Side-chain replacements in a minibinder against a mycobacterial cyclase

The target was a cyclase from Mycobacteriaceae.

Target sequence: MIQERIDIAVAARPETVLEVLKDVESVDGWLRPHLPAWPPVTSTMTVLECFDDGSPRLVRTISSTLGITDDSLTEYQWYPDGCRLTLLESRTLRHNVSRFTVIPDEPESRLTADISLDLKIRLPGLLERQLKKTQVGFVRSFQRALAAESARRESHS

Starting minibinder sequence: SRRERVRRARRRLRLLWREYRREVRRARRERGGKSDREVEEEVERIRSKYGFLVILVYIKLAQE

Co-folded model of the target and the binder:
Amino acid sequence: MIQERIDIAVAARPETVLEVLKDVESVDGWLRPHLPAWPPVTSTMTVLECFDDGSPRLVRTISSTLGITDDSLTEYQWYPDGCRLTLLESRTLRHNVSRFTVIPDEPESRLTADISLDLKIRLPGLLERQLKKTQVGFVRSFQRALAAESARRESHS
Amino acid sequence: SRRERVRRARRRLRLLWREYRREVRRARRERGGKSDREVEEEVERIRSKYGFLVILVYIKLAQE
């Protein structure tokens, strides 16, 4: 089981950050510049169902790196200050829960990501530690990308 | 077959180990003016790269 917490500053109001979090299908448009050059990762998120208020409920993610592909299904739960993502199906993961929390830090925000992840396969401890570092790096890249997009939208409001 | 897939995976792991060792030796031998700290950062980068590649071998074998 991998468990990590990552916290960053975001130059946008909490409501702006929440709106970017909800705009799930836009991720392909703003994530790539923040990903490391290696390994090459592609990811496409498709909203399959929404709650009555239009917020995503069920999201399919097709991701690929170096010839390995995963097709996963994730369920969202929304709170006034963020969301919780719970993995329902995956070829590679047994368990994946993420909690994103947007915290006011007037006039801006902080974004906290709490992640837990478990693979269907067992890895030797050194490889599990390496996977943890890789996952932390990806989440940090995602949070930086989300912060940049939030700031961009804030400057146009 | 499964037996053939396991053989291919083991061969891949052996090749990755040899490549890893080669890159580490090169980084330490061919410093190019880097400090000891900078060399160890490069070695850690190489270790992370090859650790990730090994994980992918395990995942691919499990999916097949």

All structures and binding effects described here were computed, and none was measured in an experiment.

The first mutant carried E44->D/F52->W/I55->T in the binder's second helix. E44 had formed a salt bridge with target K133, F52 had rested against target W38, P39, L66 and T134, and I55 against target L123, L127, Q130 and L131. Predicted binding was essentially unchanged, so the starting design remained the parent sequence, the basis for further replacements. The binder shifted: D44 lost the salt bridge, T55 only grazed the target, and W52 met target P39, V41, T134 and F138. New contacts may have offset the lost ones.

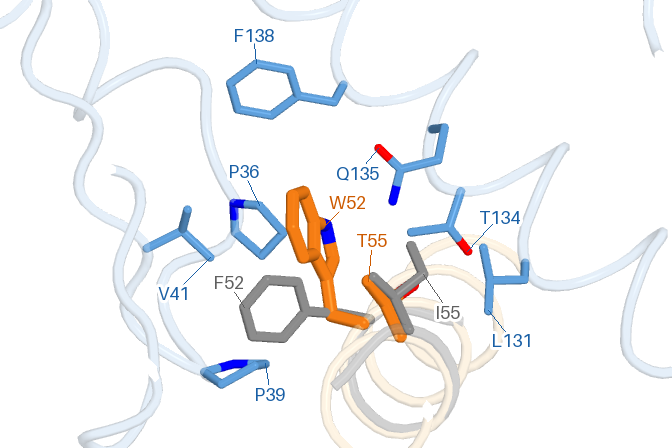
F52->W/I55->T near target P39, V41, T134 and F138, with the old binder laid onto the new pose, old side chains gray, new ones orange and target residues blue. Here and below, any dashes link polar atoms that lie close in one sampled model; the text counts only contacts that most of the models share.

L56->A shortened a second-helix leucine that had touched target L66 and I68. This mutant ranked higher and became the parent sequence. A56 still reached target I68, binder I59 joined it there, and hydrogen bonds linked binder S48 to target Q130 and binder K60 to the backbone of target L66, although the E44 salt bridge was lost. The smaller side chain may have let the helix settle differently.

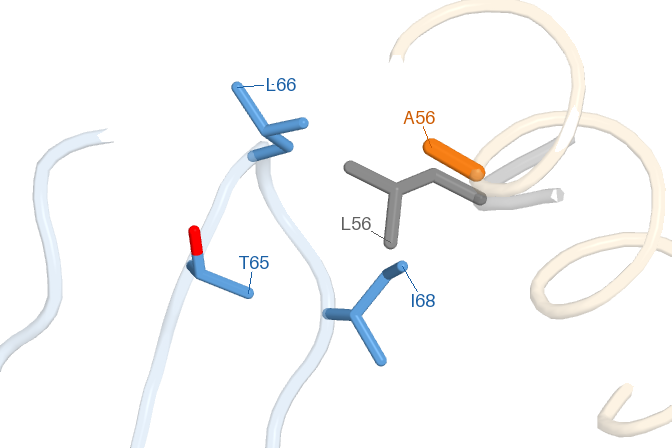
L56->A beside target T65, L66 and I68.

Next, L53->I altered a binder residue lying against target W38 and L66. The calculation disfavored it, and leucine stayed. The binder adopted a different pose, with I53 touching target W38 and P39. Isoleucine branches closer to the backbone than leucine, which perhaps suited the earlier arrangement poorly.

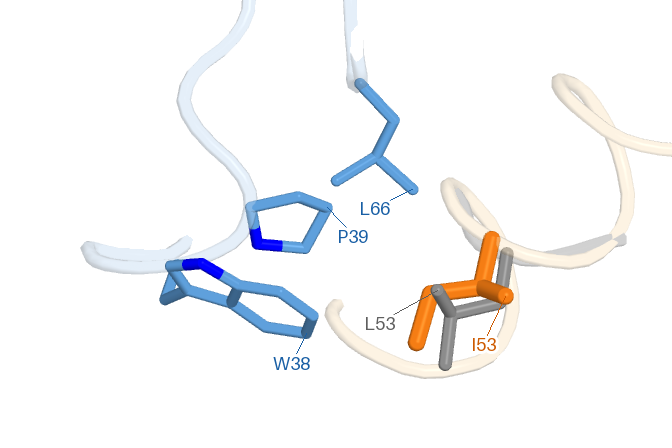
L53->I near target W38, P39 and L66, with the old binder laid onto the new pose.

I55->Q/A56->F/K60->R changed binder I55, which had touched target L123 and L127, A56, which had touched target I68, and K60, which had lain along target G67 and I68 while hydrogen-bonding to L66. Predicted binding was far weaker, and the mutant was dropped. It could not be placed reliably on the target. A polar group among leucines or a bulky ring at position 56 could have been responsible, but neither was tested alone.

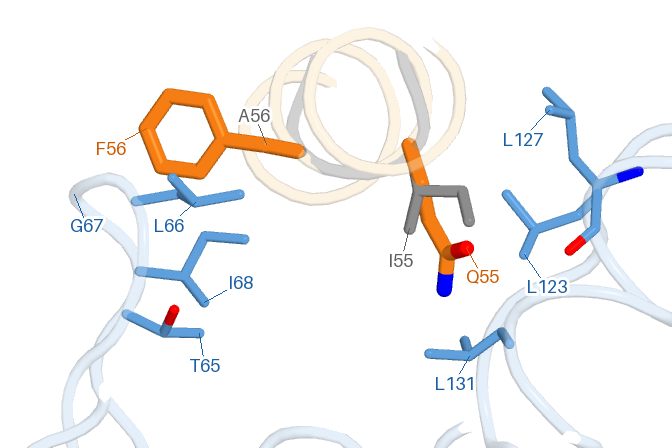
A56->F/I55->Q near target L66, I68, L123 and L127, with the mutant laid onto the earlier pose.

In G51->E/I55->F/Q63->D, binder G51 had skimmed target L127 and Q130, I55 had met target L123 and L127, and Q63 had hydrogen-bonded to target R91. The combination ranked far lower and was set aside. No dependable binding arrangement emerged, so an unwelcome charge or crowding near the target's leucines remained only a guess.

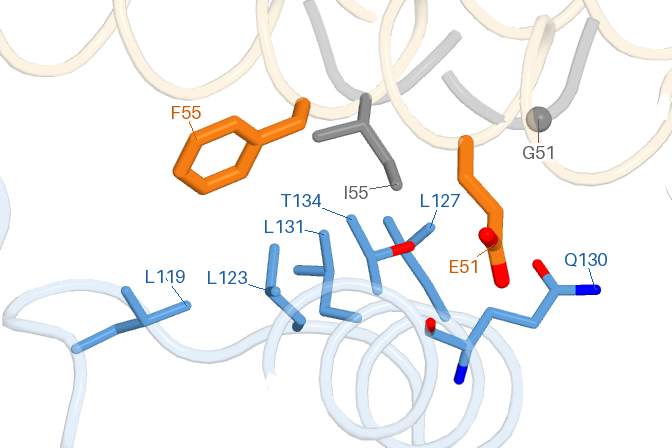
I55->F/G51->E beside target L123, L127, Q130 and L131.

K60->L, on its own, exchanged the binder lysine that contacted target L66, G67 and I68 for a hydrophobic residue. It was predicted to diminish binding greatly, and lysine was retained. The binder's position became uncertain. This site, with its accessible target backbone, may prefer a flexible side chain with a polar end.

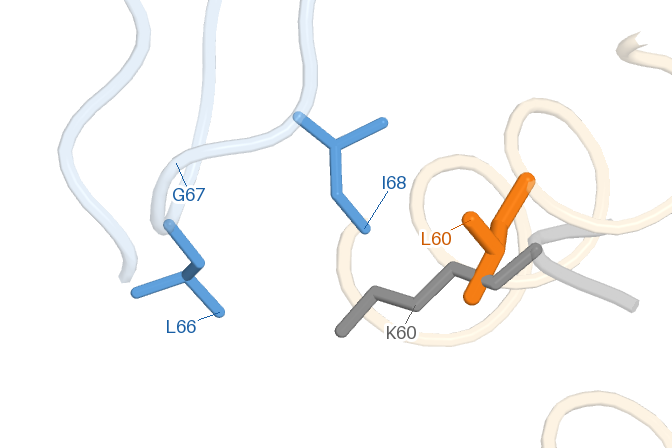
K60->L next to target L66, G67 and I68.

I59->V/K60->E/A62->L replaced the same lysine along with binder I59, which had nestled against target I68 and I121, and A62, which had just reached target I121. The calculation strongly disfavored this mutant, and it was discarded. With no trustworthy model of the complex, the contacts could not single out a cause.

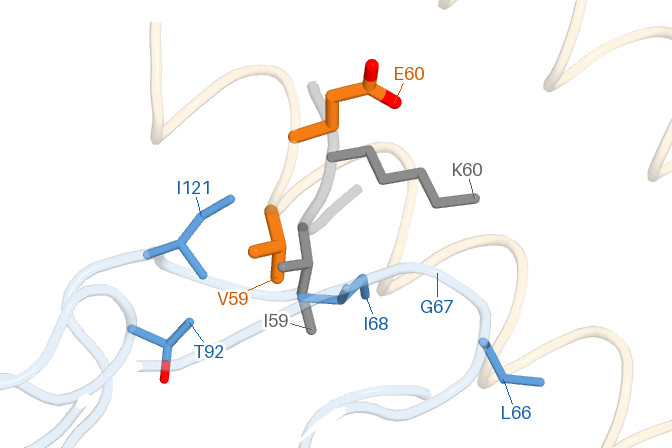
I59->V/K60->E near target L66, G67, I68 and I121.

K60->E was then tried alone, reversing the charge beside target L66, G67 and I68. It ranked about level with the parent sequence, which was kept. E60 made no persistent contact, but binder S48 gained target W38 as binder L53 lost it, and binder F52 gained target L66 and Q130. A positive charge thus seemed dispensable here, perhaps because other contacts compensated. The preceding loss probably involved I59->V, A62->L or their combination with glutamate.

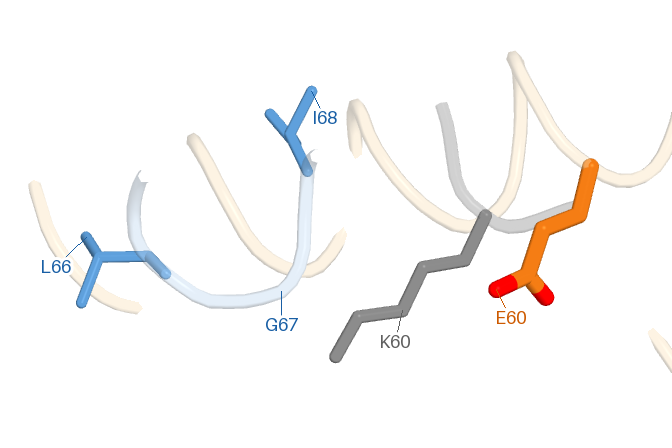
K60->E next to target L66, G67 and I68.

S48->D/G51->L/L53->K acted earlier along the second helix. S48 had made a backbone hydrogen bond with target Q130, G51 had lightly brushed target L127 and Q130, and L53 had leaned on target W38 and L66. Together the replacements were predicted to boost binding, and all entered the parent sequence. D48 formed a salt bridge with target K133, as binder E44 did once more. L51 covered target L126 and Q130, K53 stayed against target W38, and binder K60 lost its hydrogen bond. Charge pairing and added hydrophobic contact plausibly helped, though their shares could not be separated.

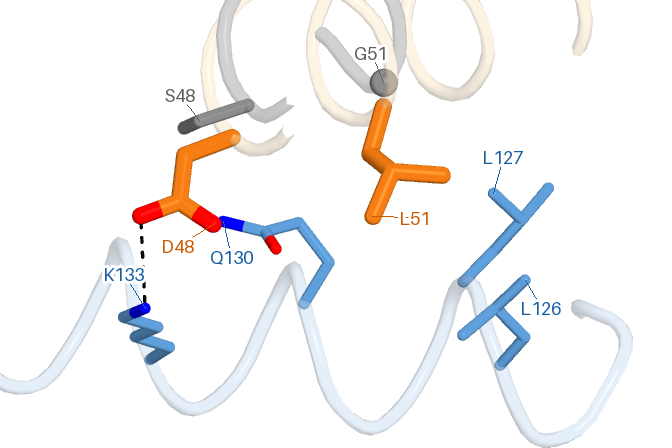
S48->D/G51->L beside target L126, L127, Q130 and K133.

R5->A/V54->A/Y58->L trimmed three binder side chains. R5, in the first helix, had no lasting target contact, whereas V54 had touched target L127 and Y58 had spanned target L123, P124 and L127. Predicted binding was stronger, making this the new parent sequence. A5 remained off the interface, A54 kept target L127, L58 kept target L123, and binder L51 now reached target L127 too. Smaller residues may have fitted this hydrophobic patch more comfortably, but no single replacement could be credited.

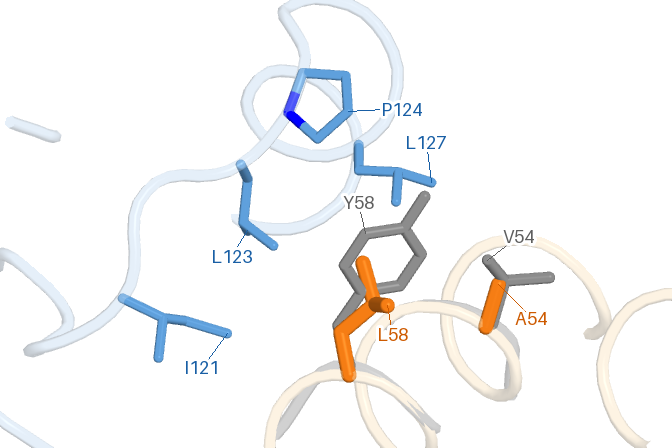
Y58->L/V54->A near target I121, L123, P124 and L127.

R10->L/W17->L/A56->L combined two first-helix positions that had no steady hold on the target with binder A56, by now against target L66 and I68. Expected affinity hardly moved, and the parent sequence stood. L56 added target T65, while binder I59 lost target I68, possibly an even trade. Alanine's earlier advantage therefore seemed to depend on the surrounding sequence.

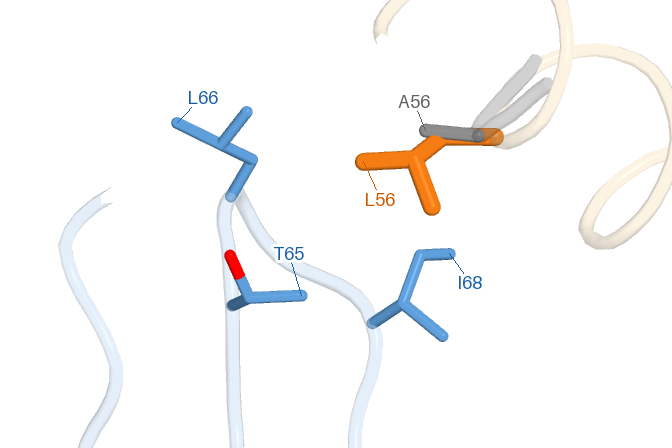
A56->L beside target T65, L66 and I68.

E4->A removed a first-helix charge that had made no regular contact with the target. The calculation was indifferent, and the replacement was not carried forward. A4 also stayed clear of the target, which probably explained the result.

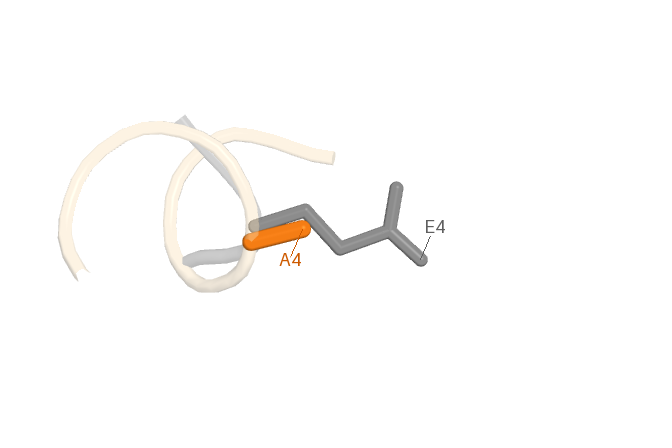
E4->A, with no target residue close enough to be drawn.

K49->F/I59->Y/K60->I changed the binder residues that had touched target W38, target I68 and I121, and target G67 and I68, respectively. This set was expected to reduce affinity sharply and was rejected. The model gave no reliable placement. Isoleucine at 60 echoed the earlier leucine there, although either new aromatic ring could also have interfered.

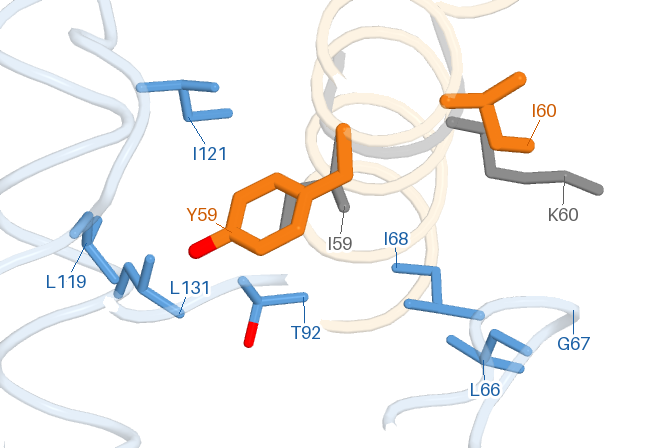
I59->Y/K60->I near target G67, I68, T92 and I121.

K60->T put a short polar residue where the binder's lysine had stretched along target G67 and I68. It ranked far lower, so lysine stayed. T60 scarcely reached target I68. Since glutamate had been tolerated without steady contact, lost packing alone was an incomplete explanation. A long, charged, helix-friendly side chain may have been what mattered.

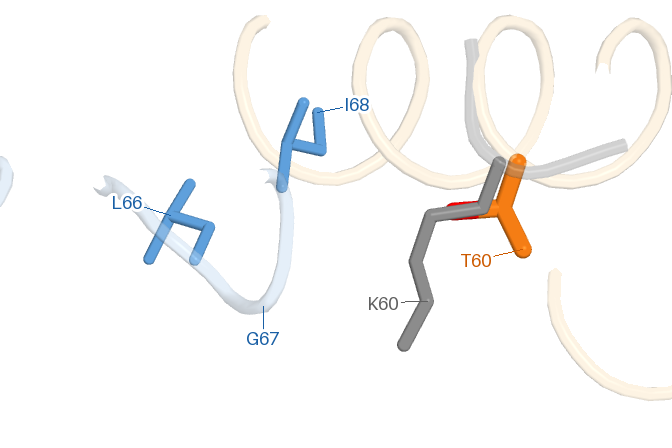
K60->T next to target L66, G67 and I68.

I59->T altered only the binder isoleucine resting on target I68 and I121. Predicted binding was much weaker, and the parent sequence was unchanged. The binder no longer had a well-defined position. Threonine is smaller and carries a hydroxyl, so it probably made a poor partner for the target's isoleucines.

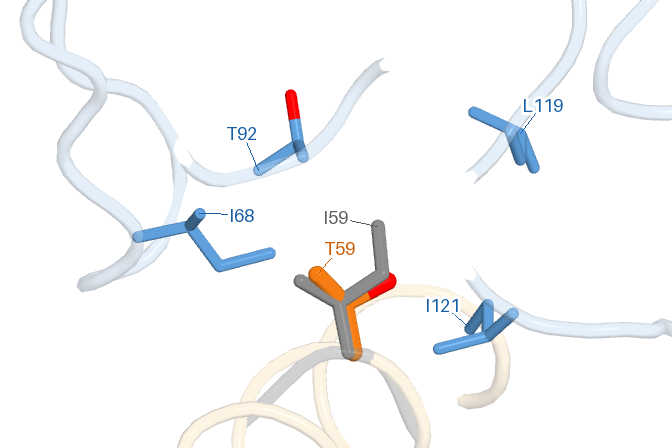
I59->T near target I68, T92, L119 and I121.

In R47->M/D48->N/A62->S, binder R47 and A62 had only grazed target L126 and I121, respectively, while D48 had touched target Q130 and paired with target K133. The mutant was heavily disfavored by the calculation and was not kept. Its placement was unreliable. Losing the negative charge facing target K133 was a plausible cause, but it was not isolated.

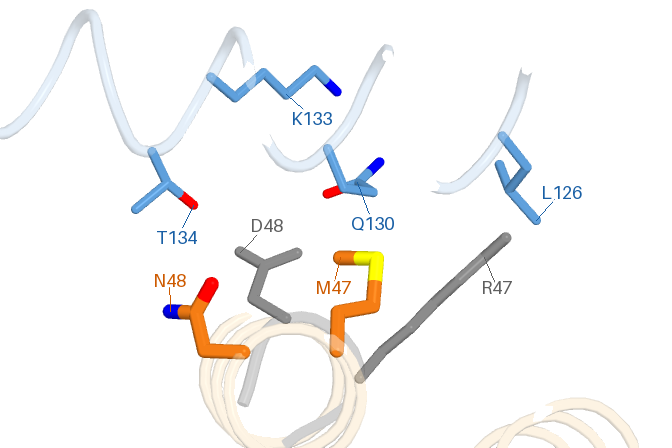
D48->N/R47->M beside target L126, Q130, K133 and T134.

The best design overall carried R5->A/S48->D/G51->L/L53->K/V54->A/L56->A/Y58->L. It ranked far higher than the starting design, and its interface was modeled with confidence.

Final sequence: SRREAVRRARRRLRLLWREYRREVRRARRERGGKSDREVEEEVERIRDKYLFKAIAVLIKLAQE

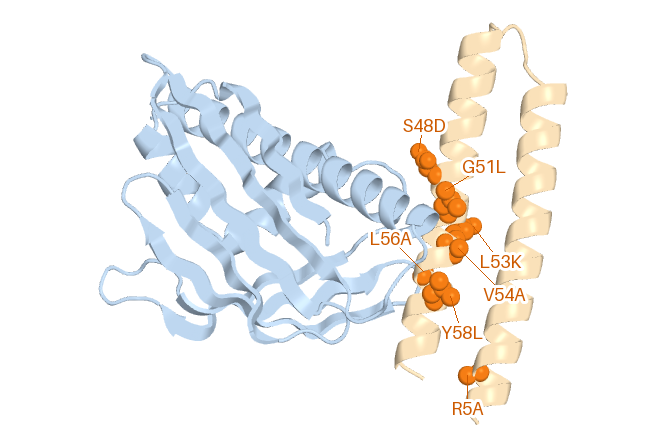
The whole final complex, with the target pale blue, the binder pale orange and side chains that differ from the start shown as orange spheres.

Overall, the predictions favored an interface carried by the binder's second helix. Its aliphatic L51, A54, I55 and L58 covered target L123, L126, L127 and L131, while acidic E44 and D48 paired with target K133. Binder F52 lay against target W38, P39, L66 and T134, with binder K49 and K53 also on W38. Around target I68, the calculations favored a hydrophobic isoleucine at binder position 59 and a long, charged residue at 60, where lysine and glutamate ranked alike. Alanine suited position 56, although leucine was tolerated in a later combination.

The clearest things to avoid, by prediction, were threonine at 59, leucine or threonine at 60 and, less severely, isoleucine at 53. Glutamine or phenylalanine at 55, phenylalanine at 56 and asparagine at 48 were suspect only as members of strongly disfavored combinations.